# Exploring a minibinder for adenosylcobinamide kinase

The target is adenosylcobinamide kinase from Andreesenia angusta: MGKMVLISGGARSGKSRFAENLALDSGKSVVYLATAIAFDEGMKHRIELHRIERPGEWKTLEMHSGFSELRVKEEFESSELVLLDCMTLLISNQMLESELDFDTATMEDFDRLEDSIMSEIETLLEAVESSGKDIVVVSNEVGLGIVPDTRLGSAFRDISGRVNQYLAHVADEVYMVFLGIPSRLK

The starting design is a 66-residue minibinder: MSDEERERELEAEREYLNAYLDRVFEMASSGEGYELQDLSFDYLWGVANLQKVRRELREVRERLRQ

Computed backbone of the complex, before any changes:
């Protein structure tokens, strides 16, 4: 039975470094699930130029949706631990993939978008669990920050907040990283 | 505002948003502790607005062809 760890924190909290160290210290084979995916060639170039270097032994799998296909990916199949950094980028990319006009979207549009995002996340976690693998999920704490005065900002904050609550509910361990110091919440 | 003026305005906005996204990714790759996940909303905002400007440019340019 695999273990799920959620690591949350604000910008520059050290959450990614803590997650990387957990994965390294596990001694398990790791697949890094990269969720920063481009929607055009210009953005793809930007993302690739700014990729963070990772331990050379780790495999990288670039996915932000379509997790019904996760189990057949070679990088996933051959690894014991999934490191997802990060869930808030995954949410961002799924919101962009929706192609909604966020200035005119209705409440019902946002509800359907959230349901779609939640469904993809559930599919991802089911694939990991059914494969007996561990997962470490990094996510930003955005619920207590200053909300931009836009419909998009409000939607992102609300969706991210509800996703983070769901993740914390299903995780075996939950950490908040503040000032570079991990604090265990669950 | 004429469609020709709107096109120029949208082209300027597109240039601004591309520079904005260049800065977001530059911050994400600096040694100053930022990572792209720290900028997930700035990324979302920039891309969403760029996509909107591109859609509006297509519509204006289609009208200019008529």

The binder has two helices joined by a loop. The first lies against the target's Met43, Arg46 and His50. The connecting loop and the start of the second helix meet a polar region around target Arg12, Lys15, Asp85 and Asn140. The second helix then crosses a largely hydrophobic surface that includes target Leu89, Leu96, Leu152 and Phe156.

All structures and binding outcomes here are predictions, with no affinity measurements behind them. Each candidate is built from and compared with the reference, the best design so far, which is initially the starting design.

## S40V

Binder Ser40 rests on target Thr88 and Leu89 and forms a backbone hydrogen bond with Ser92. With valine here, the candidate is expected to be a much weaker binder, and it is dropped. No reliable binding pose emerges, so the contacts cannot explain why such a small change costs so much.

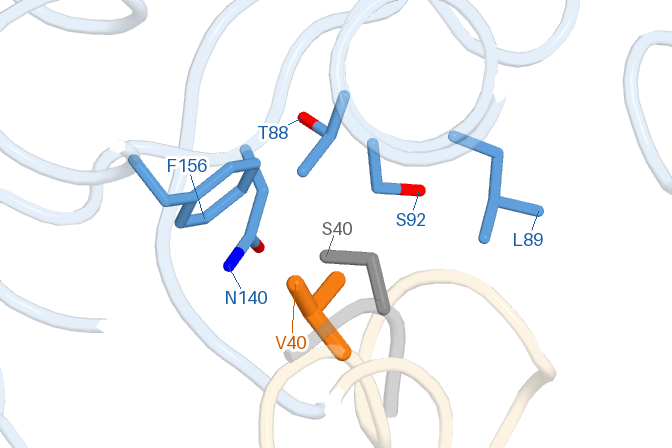
S40V, with the old side chain in gray, the new one in orange, and target residues including Thr88, Leu89 and Ser92 in blue. Each close-up shows one of several predicted models, with close polar atoms joined by dashes; the discussion ignores those that don't recur across predictions.

## S29Y

In the first helix, binder Ser29 touches and hydrogen-bonds to target His50. Tyrosine is expected to leave binding about the same, so the reference stays. The ring packs against target His50 and Ile52, but both Ser29 and binder Phe25 lose their hydrogen bonds to His50. Added packing may simply offset lost polar contacts.

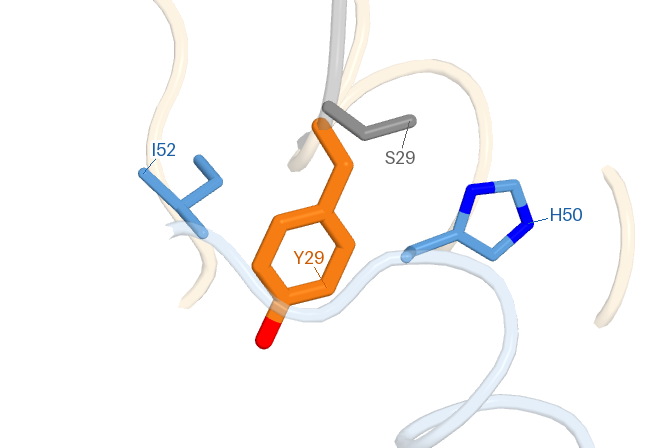
S29Y beside target His50 and Ile52.

## L21K + F41L + V47E + R55H

Binder Leu21 lies on target Met43 and Arg46, while binder Phe41 sits among Pro148, Leu152, Gly153 and Phe156. The binder's Val47 contacts target Leu96, and its Arg55 grazes Asp101.

A much weaker binder is expected, and the set is discarded. The pose is uncertain. Putting charges at two hydrophobic contacts is a plausible cause, though no substitution is isolated.

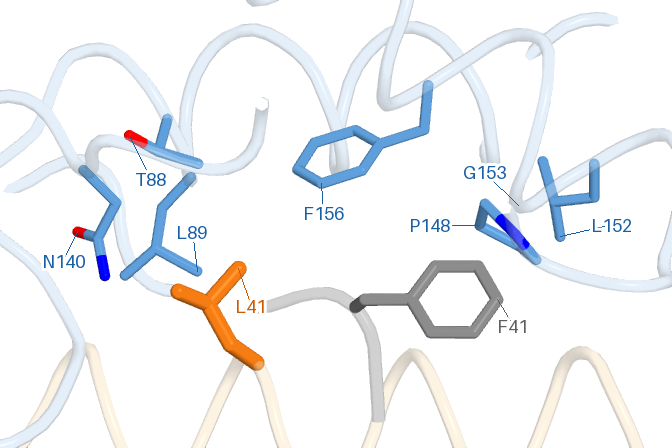
F41L, with target residues including Pro148, Leu152, Gly153 and Phe156.

## E32D

Glu32, in the binder's loop, makes a backbone hydrogen bond with target Arg12. The aspartate version is expected to bind about as well and is not kept. It forms a salt bridge with Arg12 instead, apparently an even exchange.

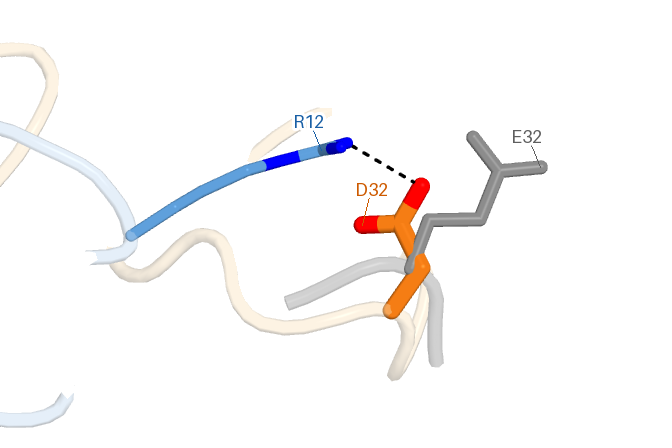
E32D next to target Arg12.

## E26H + G33Y + Q37T + Y43N

Binder Glu26 and Gly33 only brush target His50 and Arg12, respectively. Binder Gln37 hydrogen-bonds to target Ser16, Asp85 and Asn140 and touches Cys86. Binder Tyr43 hydrogen-bonds to target Ile37 and Asn93 and lies against Met43, Leu89, Ser92 and Leu96.

This candidate is expected to be a weaker binder and is set aside. It has no dependable pose, but shortening the well-connected Gln37 and Tyr43 could leave their partners out of reach.

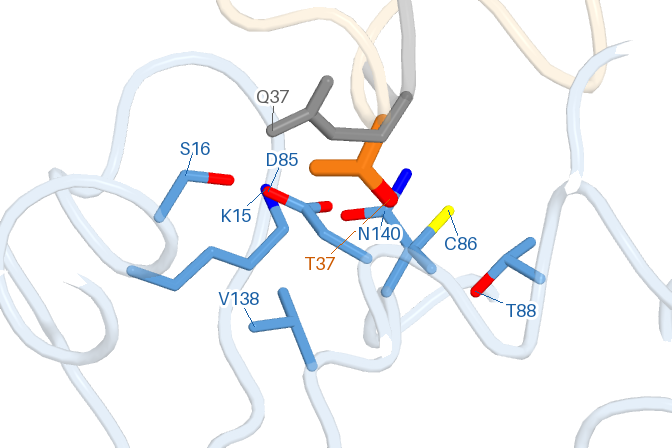
Q37T, with target residues including Ser16, Asp85, Cys86 and Asn140.

## L36V + L44Q

Binder Leu36 touches target Leu89, and binder Leu44 nestles among Ser92, Met95, Leu96, Leu152 and Phe156. Together, the substitutions are expected to give a much weaker binder, so both leucines stay. The model cannot place this candidate with confidence. A polar amide probably suits the greasy surroundings of position 44 poorly, though the shorter valine may contribute.

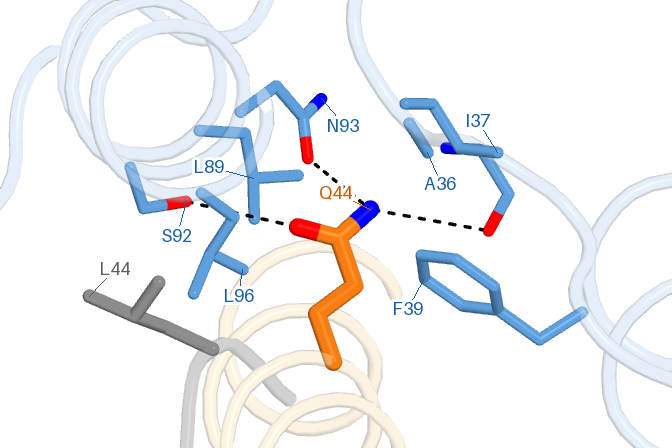
L44Q, with target residues including Leu89, Ser92 and Leu96.

## F41L

Here only binder Phe41, which contacts target Pro148, Leu152, Gly153 and Phe156, changes. Expected binding is essentially unchanged, and the reference keeps phenylalanine. Leucine retains the Gly153 and Phe156 contacts, and binder Ser40 now touches Phe156 too. A smaller hydrophobic group seems sufficient, so F41L alone is unlikely to explain the earlier result with L21K + F41L + V47E + R55H.

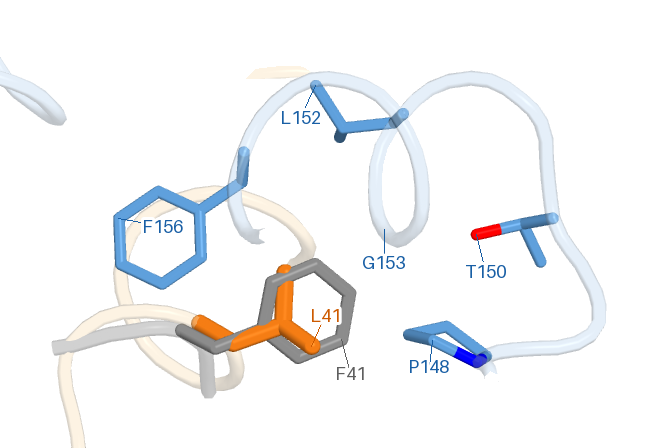
F41L near target Pro148, Leu152, Gly153 and Phe156.

## D22M + E35I + L44Y + W45F

Binder Asp22 forms a salt bridge with target Arg46, while binder Glu35 sits near the like-charged Asp85. The binder's Leu44 occupies the patch around target Leu96 and Phe156, and its Trp45 skims Leu152.

The expectation is a much weaker binder, and nothing is carried forward. With no trustworthy pose, crowding at position 44 and loss of the salt bridge are only possible explanations.

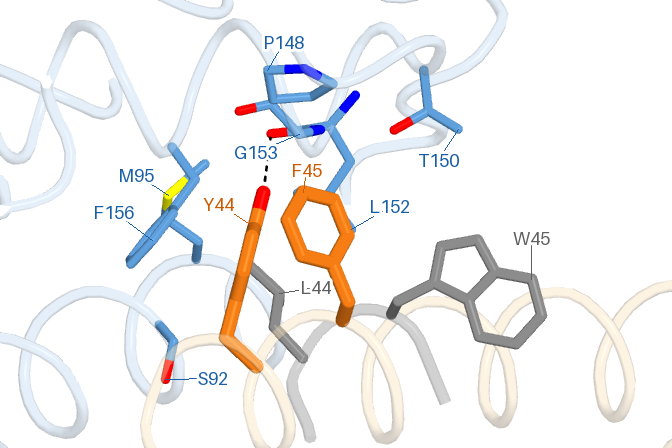
L44Y + W45F, with target residues including Met95, Leu152 and Phe156.

## E35R + S40V + R54N + R65A

Binder Glu35 lies near target Asp85, and binder Ser40 contacts Thr88, Leu89 and Ser92. The binder's Arg54 pairs with target Asp40, while its Arg65 has no lasting target contact. This combination is expected to be a stronger binder and becomes the reference.

Arg35 touches target Ser16 and forms a salt bridge with Glu20. Val40 packs against target Thr88, Leu89 and Phe156, while Asn54 and Ala65 make no persistent contact. Binder Gln37 trades its hydrogen bond to target Ser16 for bonds to Tyr32 and the Asp85 backbone, and binder Val47 reaches Phe39.

Replacing repulsion with attraction at position 35 may help, but no single substitution can take the credit. S40V alone fared badly, so its effect appears to depend on context.

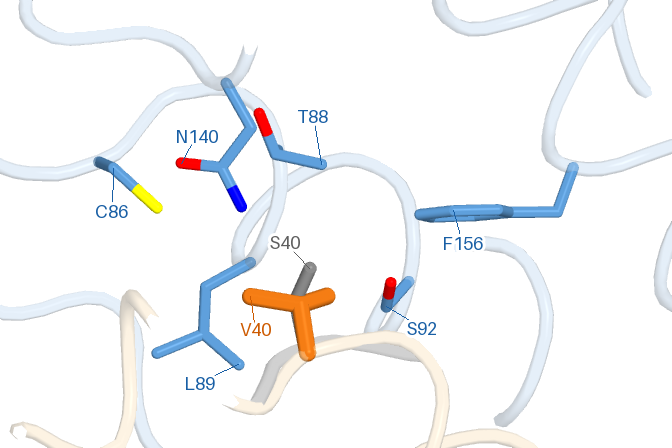
S40V, with target residues including Thr88, Leu89 and Phe156.

## V40M

Binder Val40 now sits against target Thr88, Leu89 and Phe156. Methionine is expected to make a weaker binder, so valine remains. Met40 misses Phe156, and binder Gln37 loses contacts with target Tyr32 and Asp85, although binder Gln51 gains a hydrogen bond to the Leu96 backbone. The longer side chain may disturb how this end of the helix sits.

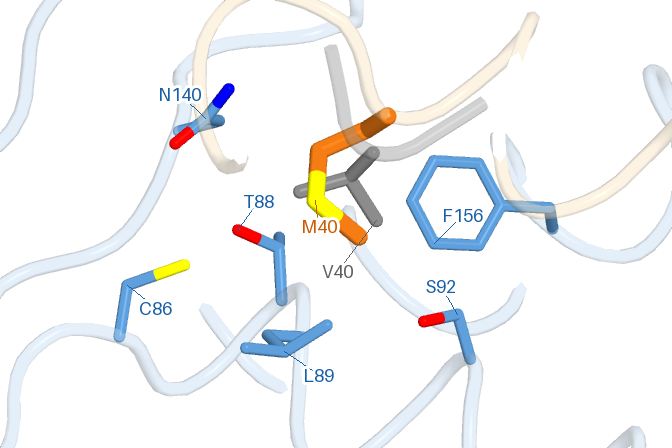
V40M among target residues including Thr88, Leu89 and Phe156.

## Q51L + N54K

Binder Gln51 makes only glancing contact with target Phe39 and Leu96, and binder Asn54 has no steady partner. The pair is expected to yield a stronger binder, and both enter the reference.

Leu51 packs on target Phe39, and Lys54 restores the salt bridge to Asp40. Binder Gln37 shifts from target Tyr32 toward Thr88 and Leu89, giving up some contact with Asp85. A hydrophobic group beside a ring and a positive charge beside an acid both make chemical sense, but their contributions cannot be separated.

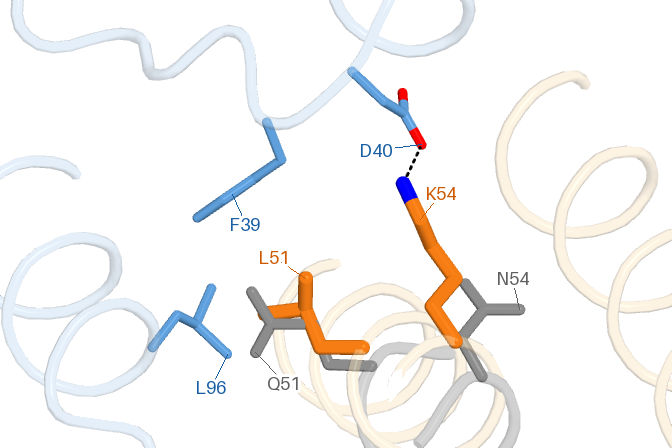
Q51L + N54K with target Phe39, Asp40 and Leu96.

## L39H

Binder Leu39 has no consistent contact with the target. With histidine in its place, a stronger binder is expected, and the reference adopts it. His39 hydrogen-bonds to target Arg12, and neighboring binder Asp38 gains a salt bridge to the same arginine. Histidine can accept a hydrogen bond where leucine cannot, and may hold Arg12 within reach of the aspartate.

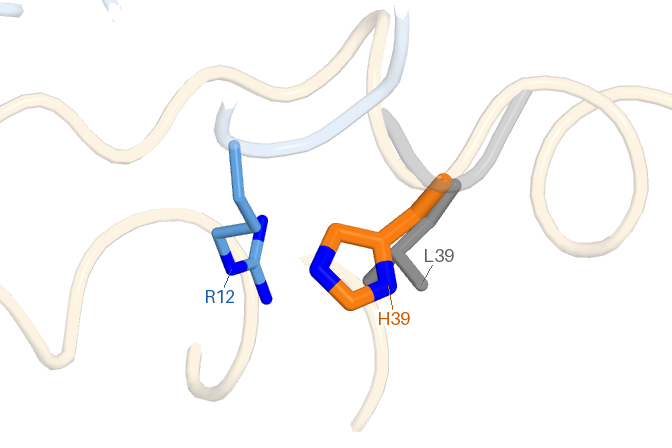
L39H beside target Arg12.

## E26Q

Binder Glu26 sits at the fringe of target His50. Swapping the acid for an amide is expected to produce a weaker binder, so glutamate stays. Gln26 touches His50 just as lightly, but the salt bridge between binder Asp38 and target Arg12 disappears. The local contacts do not explain that indirect loss.

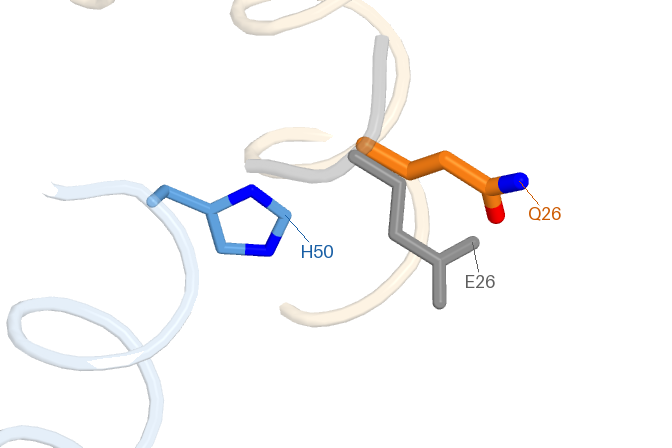
E26Q near target His50.

## E26D + L44W + L50Y + L51D

Binder Glu26 brushes target His50, and binder Leu44 contacts Ser92, Leu96, Leu152 and Phe156. The binder's Leu50 and Leu51 both lean on target Phe39.

This candidate is expected to be a much weaker binder and goes no further. Its placement is unresolved. Tryptophan may be too bulky at position 44, and aspartate at 51 would put a charge against a nonpolar ring, but neither is tested alone.

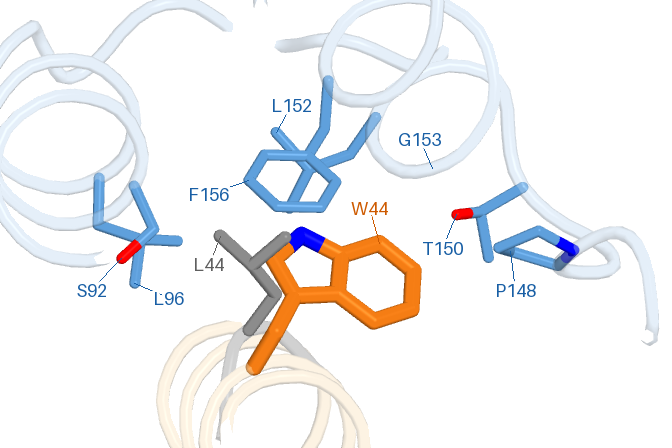
L44W, with target residues including Ser92, Leu96, Leu152 and Phe156.

## L50R

Binder Leu50 packs against target Phe39. An arginine here is expected to make the design a weaker binder, and it is not retained. Arg50 only grazes target Phe39 and Asp40, forming no salt bridge. Binder Asn18 and Leu21 also lose contact with target Arg46, while binder Tyr34 gains contact with His50. Losing the leucine's packing may let the whole binder shift.

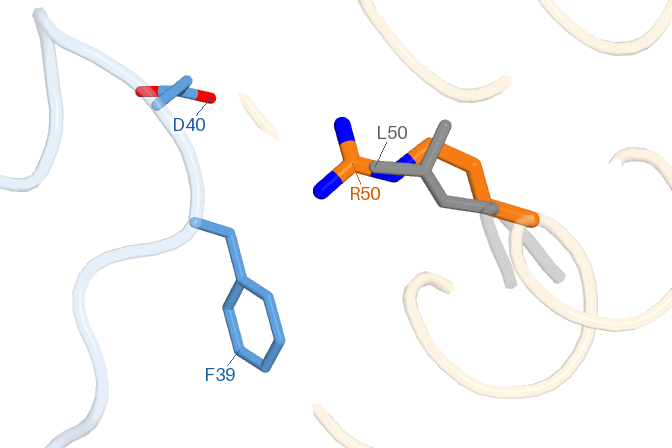
L50R beside target Phe39 and Asp40.

## F25E + Q37D + V40I + L50M

Binder Phe25 covers target Met43, Arg46 and His50. Binder Gln37 hydrogen-bonds to target Asp85 and Asn140 and touches Cys86, Thr88 and Leu89. The binder's Val40 contacts target Thr88 and Phe156, and its Leu50 contacts Phe39. A much weaker binder is expected from this set, leaving the reference unchanged.

Glu25 and Asp37 form salt bridges with target Arg46 and Lys15, respectively, and Ile40 adds contact with Ser92. However, Glu25 and binder Asp22 lie near the like-charged target Asp40. Asp37 lacks the hydrogen bond to Asp85, Met50 leaves Phe39, and binder Asn18 and Leu21 release Arg46. Repulsion and lost contacts probably outweigh the new ion pairs.

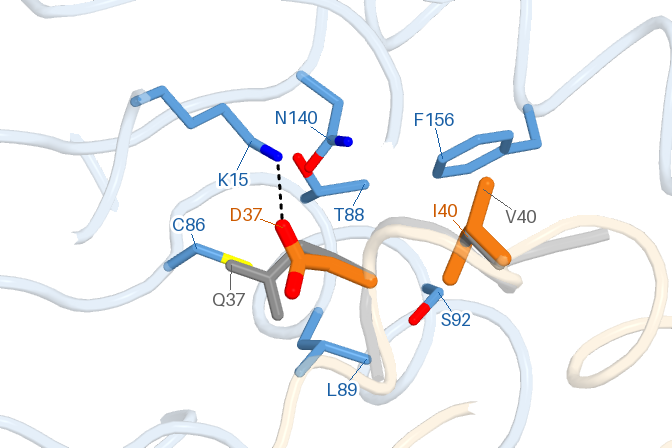
Q37D + V40I, with target residues including Lys15, Thr88, Asn140 and Phe156.

## What this target wants from a binder

The best design carries E35R + L39H + S40V + Q51L + R54K + R65A. It has a confidently modelled interface and is expected to be a much stronger binder than the starting design.

Its sequence is: MSDEERERELEAEREYLNAYLDRVFEMASSGEGYRLQDHVFDYLWGVANLLKVKRELREVRERLAQ

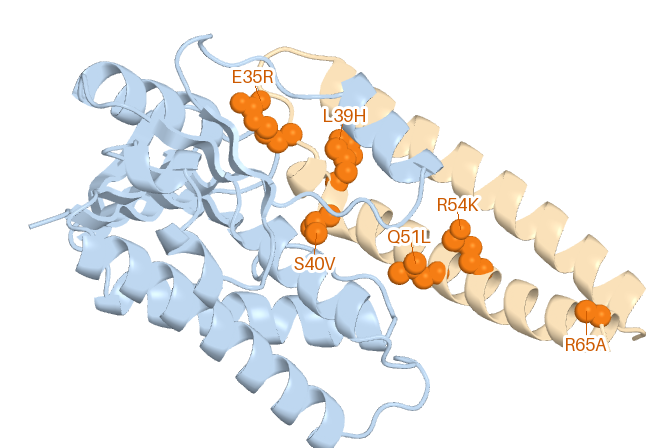
The final complex, with the target in pale blue, the binder in pale orange and side chains that differ from the start as orange spheres.

The predictions favor a hydrophobic face on the binder's second helix. Leu44 and Tyr43 cover the surface around target Leu96, with the tyrosine also hydrogen-bonding to Asn93. Binder position 41 accepts phenylalanine or leucine against target Phe156, while binder Val47, Leu50 and Leu51 gather around Phe39. At binder position 40, valine is preferred to methionine, but appears to suit the site only alongside other changes.

Around that face, the predictions favor matched polar groups. Binder Arg35 pairs with target Glu20 and Asp85, binder Gln37 bonds to Asp85 and Asn140, and binder Asp38 and His39 engage Arg12. The binder's Lys52 and Lys54 meet target Asp103 and Asp40, respectively. On the first helix, binder Asn18, Leu21, Asp22 and Phe25 hold target Arg46, and Glu26 is preferred to glutamine.

The predictions discourage placing charges at the hydrophobic contacts, shortening Gln37 or Tyr43, and giving position 44 a polar or bulky aromatic side chain. Most of that evidence comes from combined substitutions, so it is less certain than the single-substitution support for His39 and Leu50.